Engineer: The target is the retrotransposon gag domain-containing protein from Paspalum notatum var. saurae, with this sequence: MKMKKKEFLSLKQGSMSVTEYRDKFLQLARYATAEVAEDWEKQEYFLEGLNDELQYYFHQLVDRALFTERKCQDIEERKRKG

The starting minibinder is: MSEERVVRIVELLARIAGLELREESPSSPAWRRAVEEGYVPRRVFTTEDGDIVVIDSSHSPSWAIFQMGLLALERLASR

Predicted structure:
């Protein structure tokens, strides 16, 4: 097993910033192509290694954006029809 | 998920985080960098911090949202 693949499988955010962690994750992910062939697999591996509080915040941010987008589109559709 | 919906979500994430997004034209240096990184871009955005968000044919629509979500998280976590 390559040293880089082993490093990828054990990668955690730890004391790194989110940006530093993301950059290192993407750099190492190329050595684990079987494990993260699909976009959803990369996302799942990345989030699992993210510090727990930030993982929670990430999901809240994305959910907030998705919910807001749907609400805004509903309002715009009513304006065009009304 | 439509490309236009993805863009709206990316813009909302940026707004939530207080990040300024700028869409880049195909002639821009940012677009060329996206191509050099292996993307097949449909839309390219940059933040004021110099980060790039790419909507491309080779990734799922959720990939751009994921990438923008991470940038938003970093901005908010650093406050």
């Amino acid at each position: 097993m390559k040293m880089k693949k082993k490093e990828f499988l054990s990668l955690k955010q730890g004391s790194m910033s989110v940006t530093e962690y993301r950059d290192k994750f993407l750099q190492l992910a190329r050595y684990a192509t079987a494990e993260v062939a699909e976009d959803w697999e990369k996302q799942e591996y990345f989030l699992e290694g993210l510090n727990d509080e930030l993982q929670y915040y990430f999901h809240q941010l994305v959910d907030r954006a998705l919910f807001t987008e749907r609400k805004c589109q509903d309002i715009e559709e009513r304006k065009r029809k009304g | 998920m439509s490309e236009e919906r993805v863009v709206r979500i990316v813009e909302l994430l940026a707004r939530i985080a207080g990040l300024e997004l700028r869409e880049e034209s195909p002639s821009s240096p940012a677009w060329r960098r996206a191509v050099e990184e292996g993307y097949v871009p449909r839309r390219v955005f940059t933040t004021e911090d110099g980060d790039i968000v790419v909507i491309d044919s080779s990734h799922s629509p959720s990939w751009a949202i994921f990438q923008m979500g991470l940038l938003a998280l970093e901005r908010l976590a650093s406050r």

Analyst: Every structure and outcome here is computed, and none is measured.

Engineer: The first candidate mutates the binder's arginine 5 to glutamate. Arg5, in helix 1, forms a salt bridge with the target's Glu69 and lies near its Arg70. What happens?

Analyst: Predicted affinity falls, so the starting design remains the running best. Glu5 puts a negative charge beside target Glu69, probably turning attraction into repulsion.

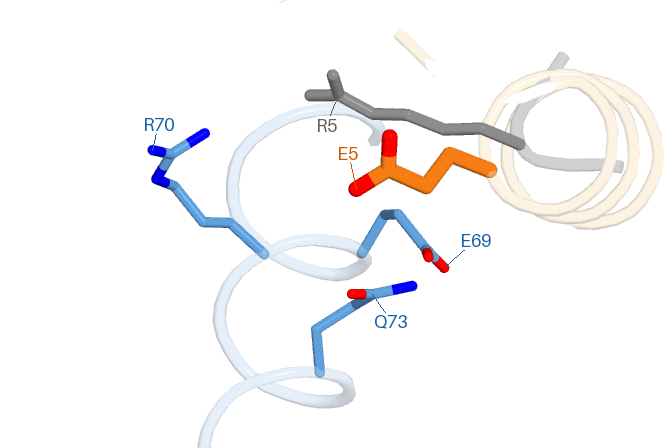
Arginine 5 to glutamate near target Glu69, Arg70 and Gln73, with the old side chain gray, the new one orange and target residues blue. Each close-up shows one of several predicted models, with close polar atoms joined by dashes; some don't hold up in repeat predictions, and the text doesn't count them.

Engineer: What about leucine 13 to tyrosine with leucine 76 to phenylalanine? Leu13 in helix 1 and Leu76 in helix 3 both touch target Leu61, and Leu13 also meets Ala65.

Analyst: Predicted affinity falls sharply, and the pair is dropped. No reliable binding arrangement emerges. Aromatic rings may crowd the space around Leu61, but either mutation could be responsible.

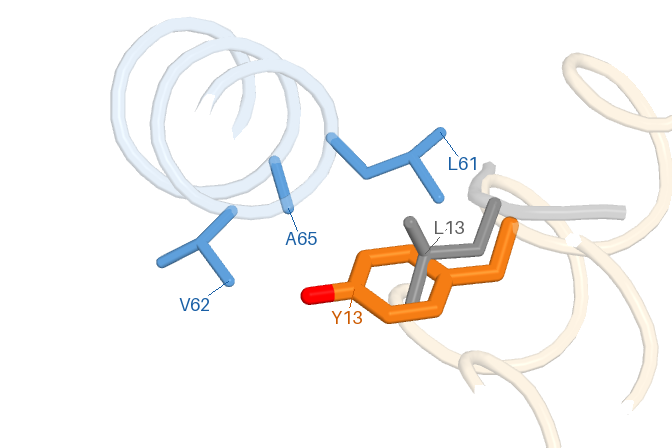
Leucine 13 to tyrosine, with target Leu61, Val62 and Ala65.

Engineer: And arginine 5 to lysine, at the salt bridge with target Glu69?

Analyst: Predicted affinity holds about level, and Arg5 stays. Lys5 rests against Glu69 without the salt bridge. That suggests this particular bridge is dispensable, and that glutamate's trouble is its negative charge.

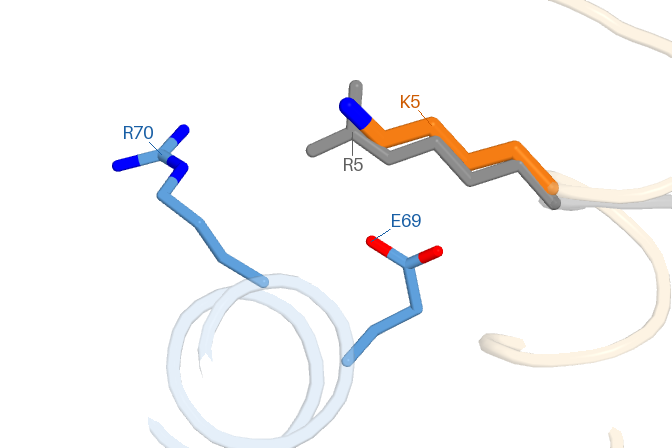
Arginine 5 to lysine, beside target Glu69 and Arg70.

Engineer: Take glutamate 74 to proline. In helix 3, Glu74 lies against the target's Val18 and Thr19 and hydrogen-bonds to their backbone.

Analyst: That lowers predicted affinity and is not kept. Pro74 touches only Val18, the hydrogen bonds vanish, and the binder's Leu73 loses target Leu54 and Leu61. Proline lacks the backbone NH a helix relies on, so it may also disturb its neighbor's fit.

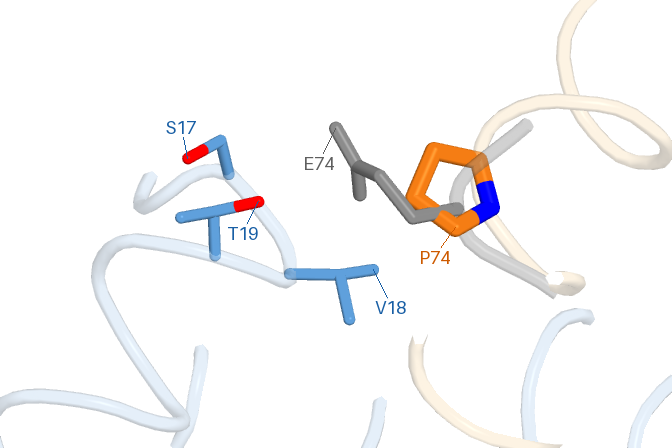
Glutamate 74 to proline, with target Ser17, Val18 and Thr19.

Engineer: How does phenylalanine 66 to aspartate fare? Phe66 reaches from helix 3 to target Gln43, Phe46, Leu47 and Phe58.

Analyst: There is a large fall in predicted affinity, so Phe66 stays. The complex has no dependable geometry. A small, charged side chain would probably leave this largely hydrophobic pocket unfilled and be costly to strip of water.

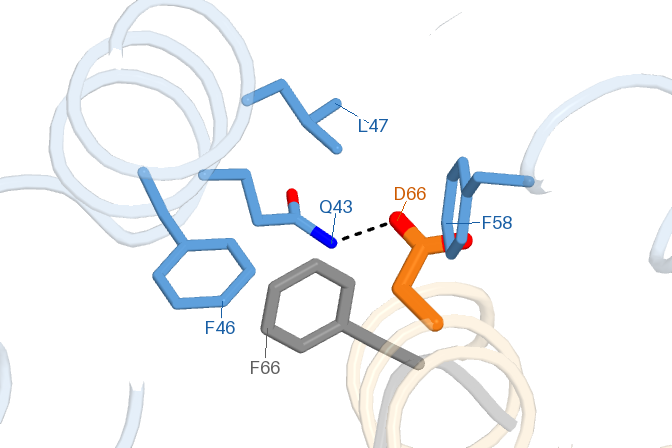
Phenylalanine 66 to aspartate, among target Gln43, Phe46, Leu47 and Phe58.

Engineer: Suppose we pair arginine 8 to glutamine with tryptophan 63 to leucine. Arg8, in helix 1, forms a salt bridge with target Glu69 and touches Gln73. Trp63, in helix 3, lies against target Asp39, Lys42 and Gln43.

Analyst: Predicted affinity falls steeply, and neither is kept. The binder's placement becomes uncertain. A positive charge and a broad ring disappear together, so their costs cannot be separated.

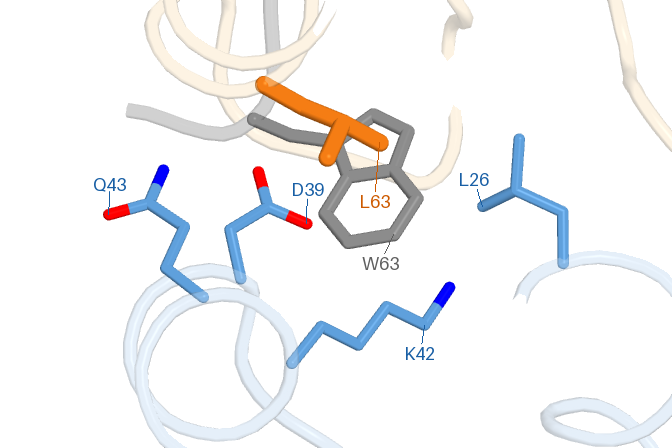
Tryptophan 63 to leucine, with target Leu26, Asp39, Lys42 and Gln43.

Engineer: What of leucine 13 to arginine with glutamate 74 to isoleucine? Leu13 meets target Leu61 and Ala65, while Glu74 bonds to the backbone at Val18 and Thr19.

Analyst: This pair is discarded, with predicted affinity falling a long way and no trustworthy model of the complex. Arginine would bring charge to a nonpolar patch, and isoleucine's side chain cannot hydrogen-bond. Either might explain it.

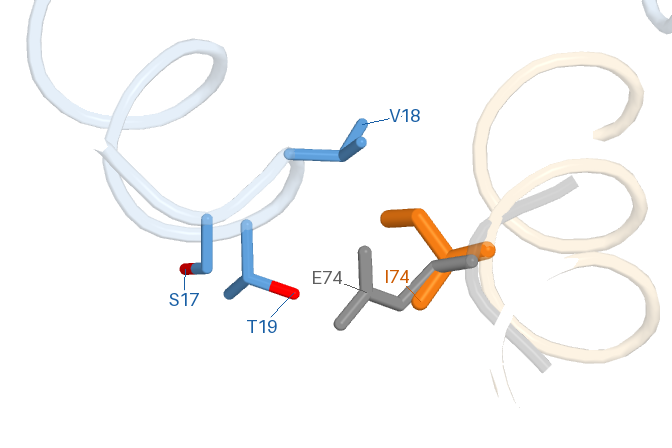
Glutamate 74 to isoleucine, near target Ser17, Val18 and Thr19.

Engineer: Consider arginine 5 to glycine and arginine 8 to glutamine. Both arginines form salt bridges with target Glu69.

Analyst: Predicted affinity falls heavily, so both arginines remain. The binder finds no convincing position. Glu69 would lose its positive partners, and glycine tends to loosen helices, though I cannot apportion the damage.

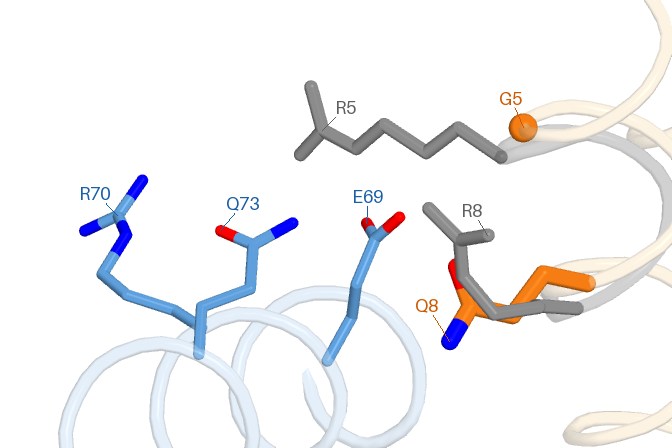
Arginine 5 to glycine and arginine 8 to glutamine, with target Glu69, Arg70 and Gln73.

Engineer: And arginine 5 to methionine with isoleucine 65 to alanine? Arg5 pairs with target Glu69, and Ile65 in helix 3 only grazes target Val62.

Analyst: The fall in predicted affinity is large, and the running best is unchanged. There is no reliable structure to inspect. Losing the charge may matter, or Ile65 may support the binder's own fold.

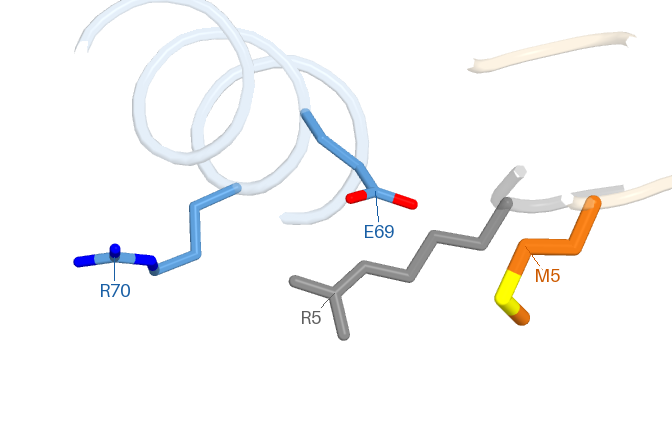
Arginine 5 to methionine, beside target Glu69 and Arg70.

Engineer: What does leucine 70 to valine do? Leu70, in helix 3, contacts the target's Arg22, Phe46 and Phe58.

Analyst: Predicted affinity rises, and this candidate becomes the running best. Val70 keeps Phe46 while giving up the other contacts, and the binder's Leu73 gains target Leu50. A shorter hydrophobic side chain may let the helix settle more comfortably, so a residue can touch less and still serve better.

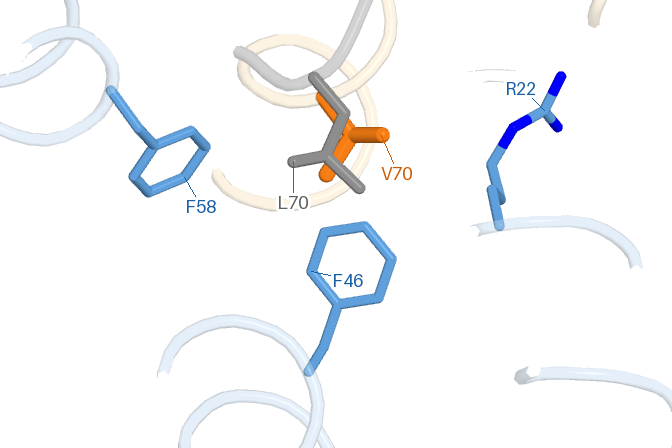
Leucine 70 to valine, with target Arg22, Phe46 and Phe58.

Engineer: On that background, take isoleucine 65 to valine with glutamate 74 to aspartate. Ile65 skims target Val62. Glu74 now touches target Val18 and Thr19 and forms a salt bridge with Arg22.

Analyst: Predicted affinity is essentially unchanged, and the pair is not adopted. Val65 still skims Val62. Asp74 keeps Val18 and Thr19 but loses Arg22, while the binder's Trp63 gains target Leu26. The salt bridge seems unnecessary, unless other shifts offset its loss.

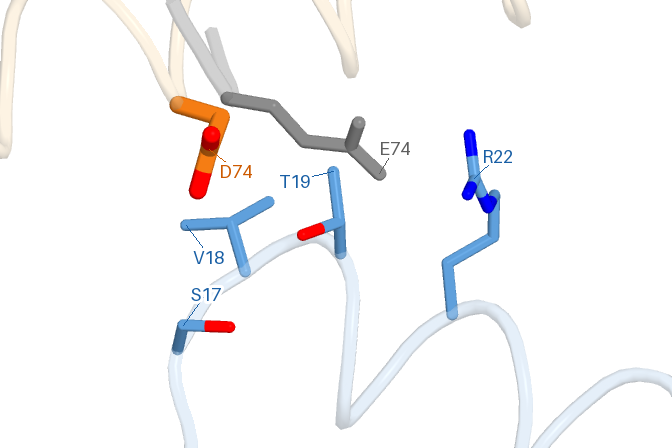
Glutamate 74 to aspartate, with target Ser17, Val18, Thr19 and Arg22.

Engineer: How about valine 40 to leucine with histidine 59 to glutamine? Both sit in binder loops. Val40 has no consistent target contact, and His59 rests against target Asp39.

Analyst: Predicted affinity falls, so both are set aside. Gln59 still touches Asp39 and Leu40 still makes no lasting contact, which leaves the result unexplained.

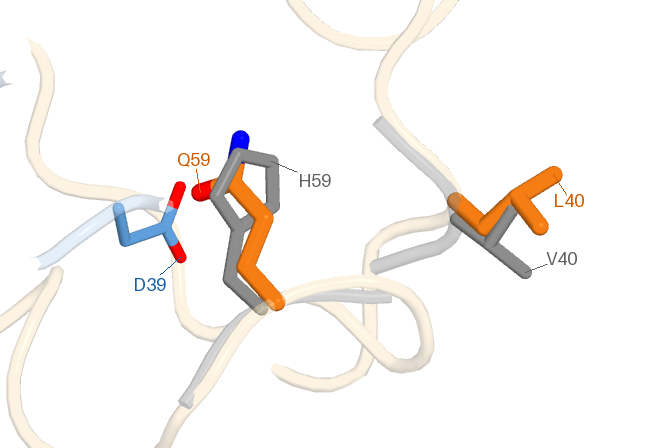
Histidine 59 to glutamine and valine 40 to leucine, with target Asp39.

Engineer: Now glutamate 74 to arginine, at the residue touching target Val18, Thr19 and Arg22?

Analyst: Predicted affinity falls sharply, and Glu74 stays. Arg74 keeps only Val18 and brings its positive charge close to Arg22, while the binder's Leu76 loses target Tyr57. Since aspartate is tolerated without the salt bridge, repulsion and bulk are the likelier causes.

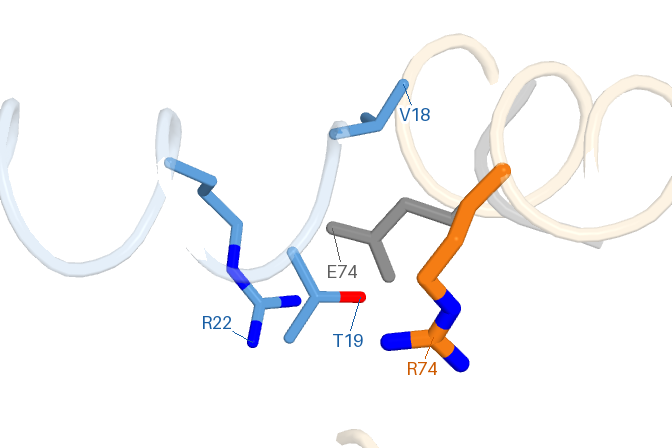
Glutamate 74 to arginine, near target Val18, Thr19 and Arg22.

Engineer: What about alanine 72 to glutamine? Ala72, in helix 3, just brushes target Leu61.

Analyst: It brings a steep fall in predicted affinity and is rejected. No credible bound arrangement appears. There may be little room for a longer, polar side chain here, so light contact need not mean free space.

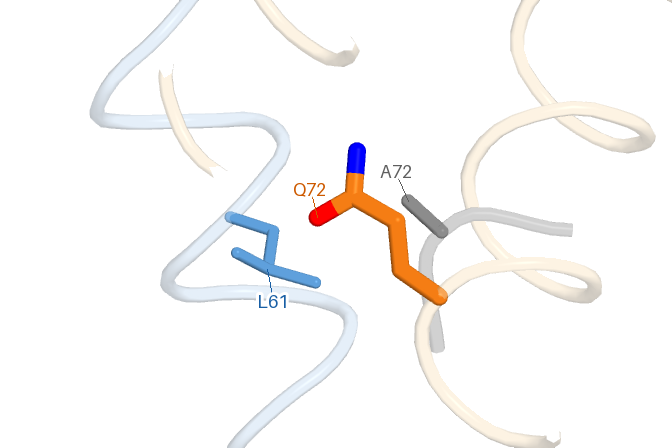
Alanine 72 to glutamine, beside target Leu61.

Engineer: Take leucine 12 to alanine with tryptophan 63 to glutamate. Leu12, in helix 1, touches target Thr68 and Glu69, and Trp63 covers target Asp39, Lys42 and Gln43.

Analyst: Predicted affinity hardly moves, and the running best stands. Ala12 touches target Ala65 instead. Glu63 forms a salt bridge with Lys42 and a hydrogen bond with Gln43, but sits near the like-charged Asp39, and the binder's Ser62 loses its bond to Gln43. Gains and losses may cancel, with polar contacts standing in for the ring.

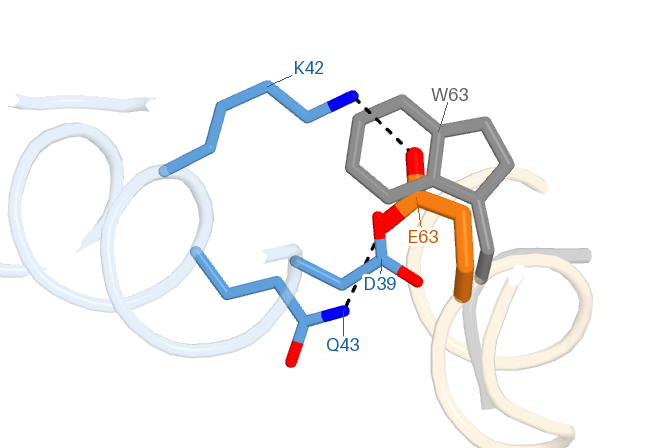
Tryptophan 63 to glutamate, with target Asp39, Lys42 and Gln43.

Engineer: And arginine 5 to valine with valine 70 to threonine? Arg5 bridges to target Glu69, and Val70 sits against target Phe46.

Analyst: Predicted affinity falls by a wide margin, so neither carries forward. Val5 touches Glu69 without a salt bridge. Thr70 keeps Phe46 and hydrogen-bonds to target Arg22, which loses its salt bridge with the binder's Asp51. A hydroxyl may suit this site poorly, but the change at position 5 could matter as much.

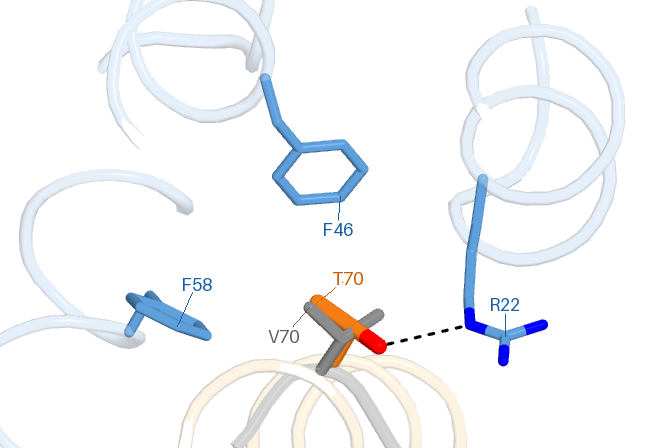
Valine 70 to threonine, with target Arg22, Phe46 and Phe58.

Engineer: What happens with glutamate 74 to asparagine and leucine 76 to alanine? Glu74 meets target Val18, Thr19 and Arg22, and Leu76 now lies against target Tyr57 and Leu61.

Analyst: Predicted affinity rises, making this the running best, with Val70 retained. Asn74 loses Arg22 but keeps Val18 and Thr19, hydrogen-bonding to the backbone of Thr19. Ala76 has no lasting target contact. The binder's Leu13 gains target Val62, His59 bonds to Asp39 and Trp63 reaches Leu26, though Phe66 loses Leu47. A well-placed amide or reduced bulk could improve the fit, and neither is tested alone.

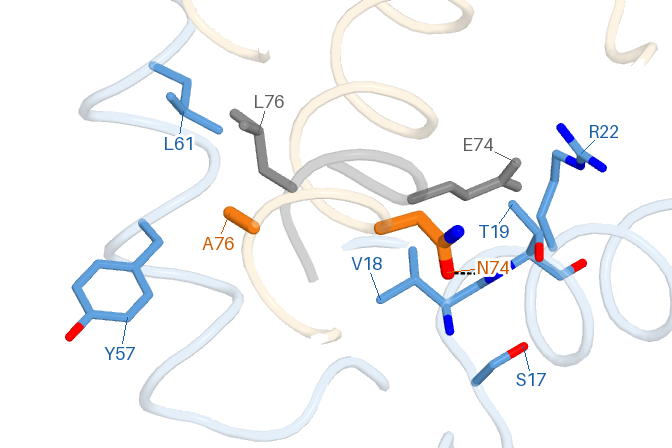
Glutamate 74 to asparagine and leucine 76 to alanine, with target Val18, Thr19, Arg22, Tyr57 and Leu61.

Engineer: How does arginine 5 to glutamate fare in this design, where Arg5 still bridges to target Glu69?

Analyst: Predicted affinity falls, and Arg5 is retained. Glu5 again faces Glu69, while the binder's Leu13 loses target Val62 and Leu73 loses Leu61. The same result in both backgrounds supports charge repulsion as the cause.

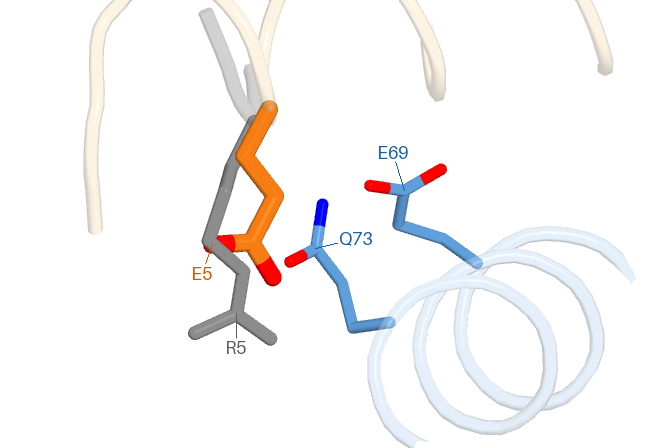
Arginine 5 to glutamate, with target Glu69 and Gln73.

Engineer: Which design is best overall?

Analyst: The one carrying leucine 70 to valine, glutamate 74 to asparagine and leucine 76 to alanine. Its predicted affinity is far above the starting design's, and its interface is modelled with confidence. Its sequence is: MSEERVVRIVELLARIAGLELREESPSSPAWRRAVEEGYVPRRVFTTEDGDIVVIDSSHSPSWAIFQMGVLALNRAASR

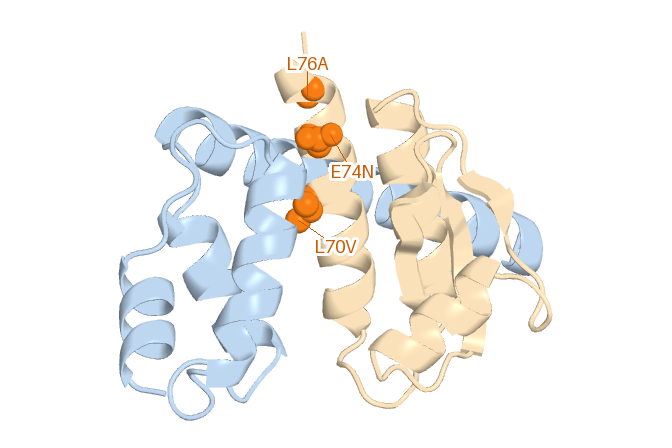
The whole final complex, with the target pale blue, the binder pale orange and side chains that differ from the start as orange spheres.

Engineer: What does this target want from a binder?

Analyst: The predictions favor a closely fitted hydrophobic center. From the binder's helix 3, Phe66 meets target Phe46 and Phe58, the compact Val70 meets Phe46 and Arg22, and Leu73 sits among Val18, Leu50, Leu54, Tyr57, Phe58 and Leu61. From helix 1, Ile9, Leu12, Leu13 and Ile16 cover the target stretch from Leu61 to Glu69, though a variant with Ala12 is tolerated.

Around that center, they favor positive residues at binder positions 5 and 8 facing target Glu69, Asp51 opposite target Arg22, and hydrogen bonds from His59, Ser60 and Ser62 to target Asp39 and Gln43. Position 63 takes tryptophan, or glutamate alongside Ala12. A short polar amide at 74, bonding to target Thr19, does best in combination with alanine at 76. Several of these positions are never varied alone, so their roles are inferred from contacts.

The predictions argue against a negative charge at binder position 5, aspartate at 66, glutamine at 72, and arginine or proline at 74. Paired mutations also suggest caution with aromatic bulk at 13 and 76, and with removing either arginine near target Glu69.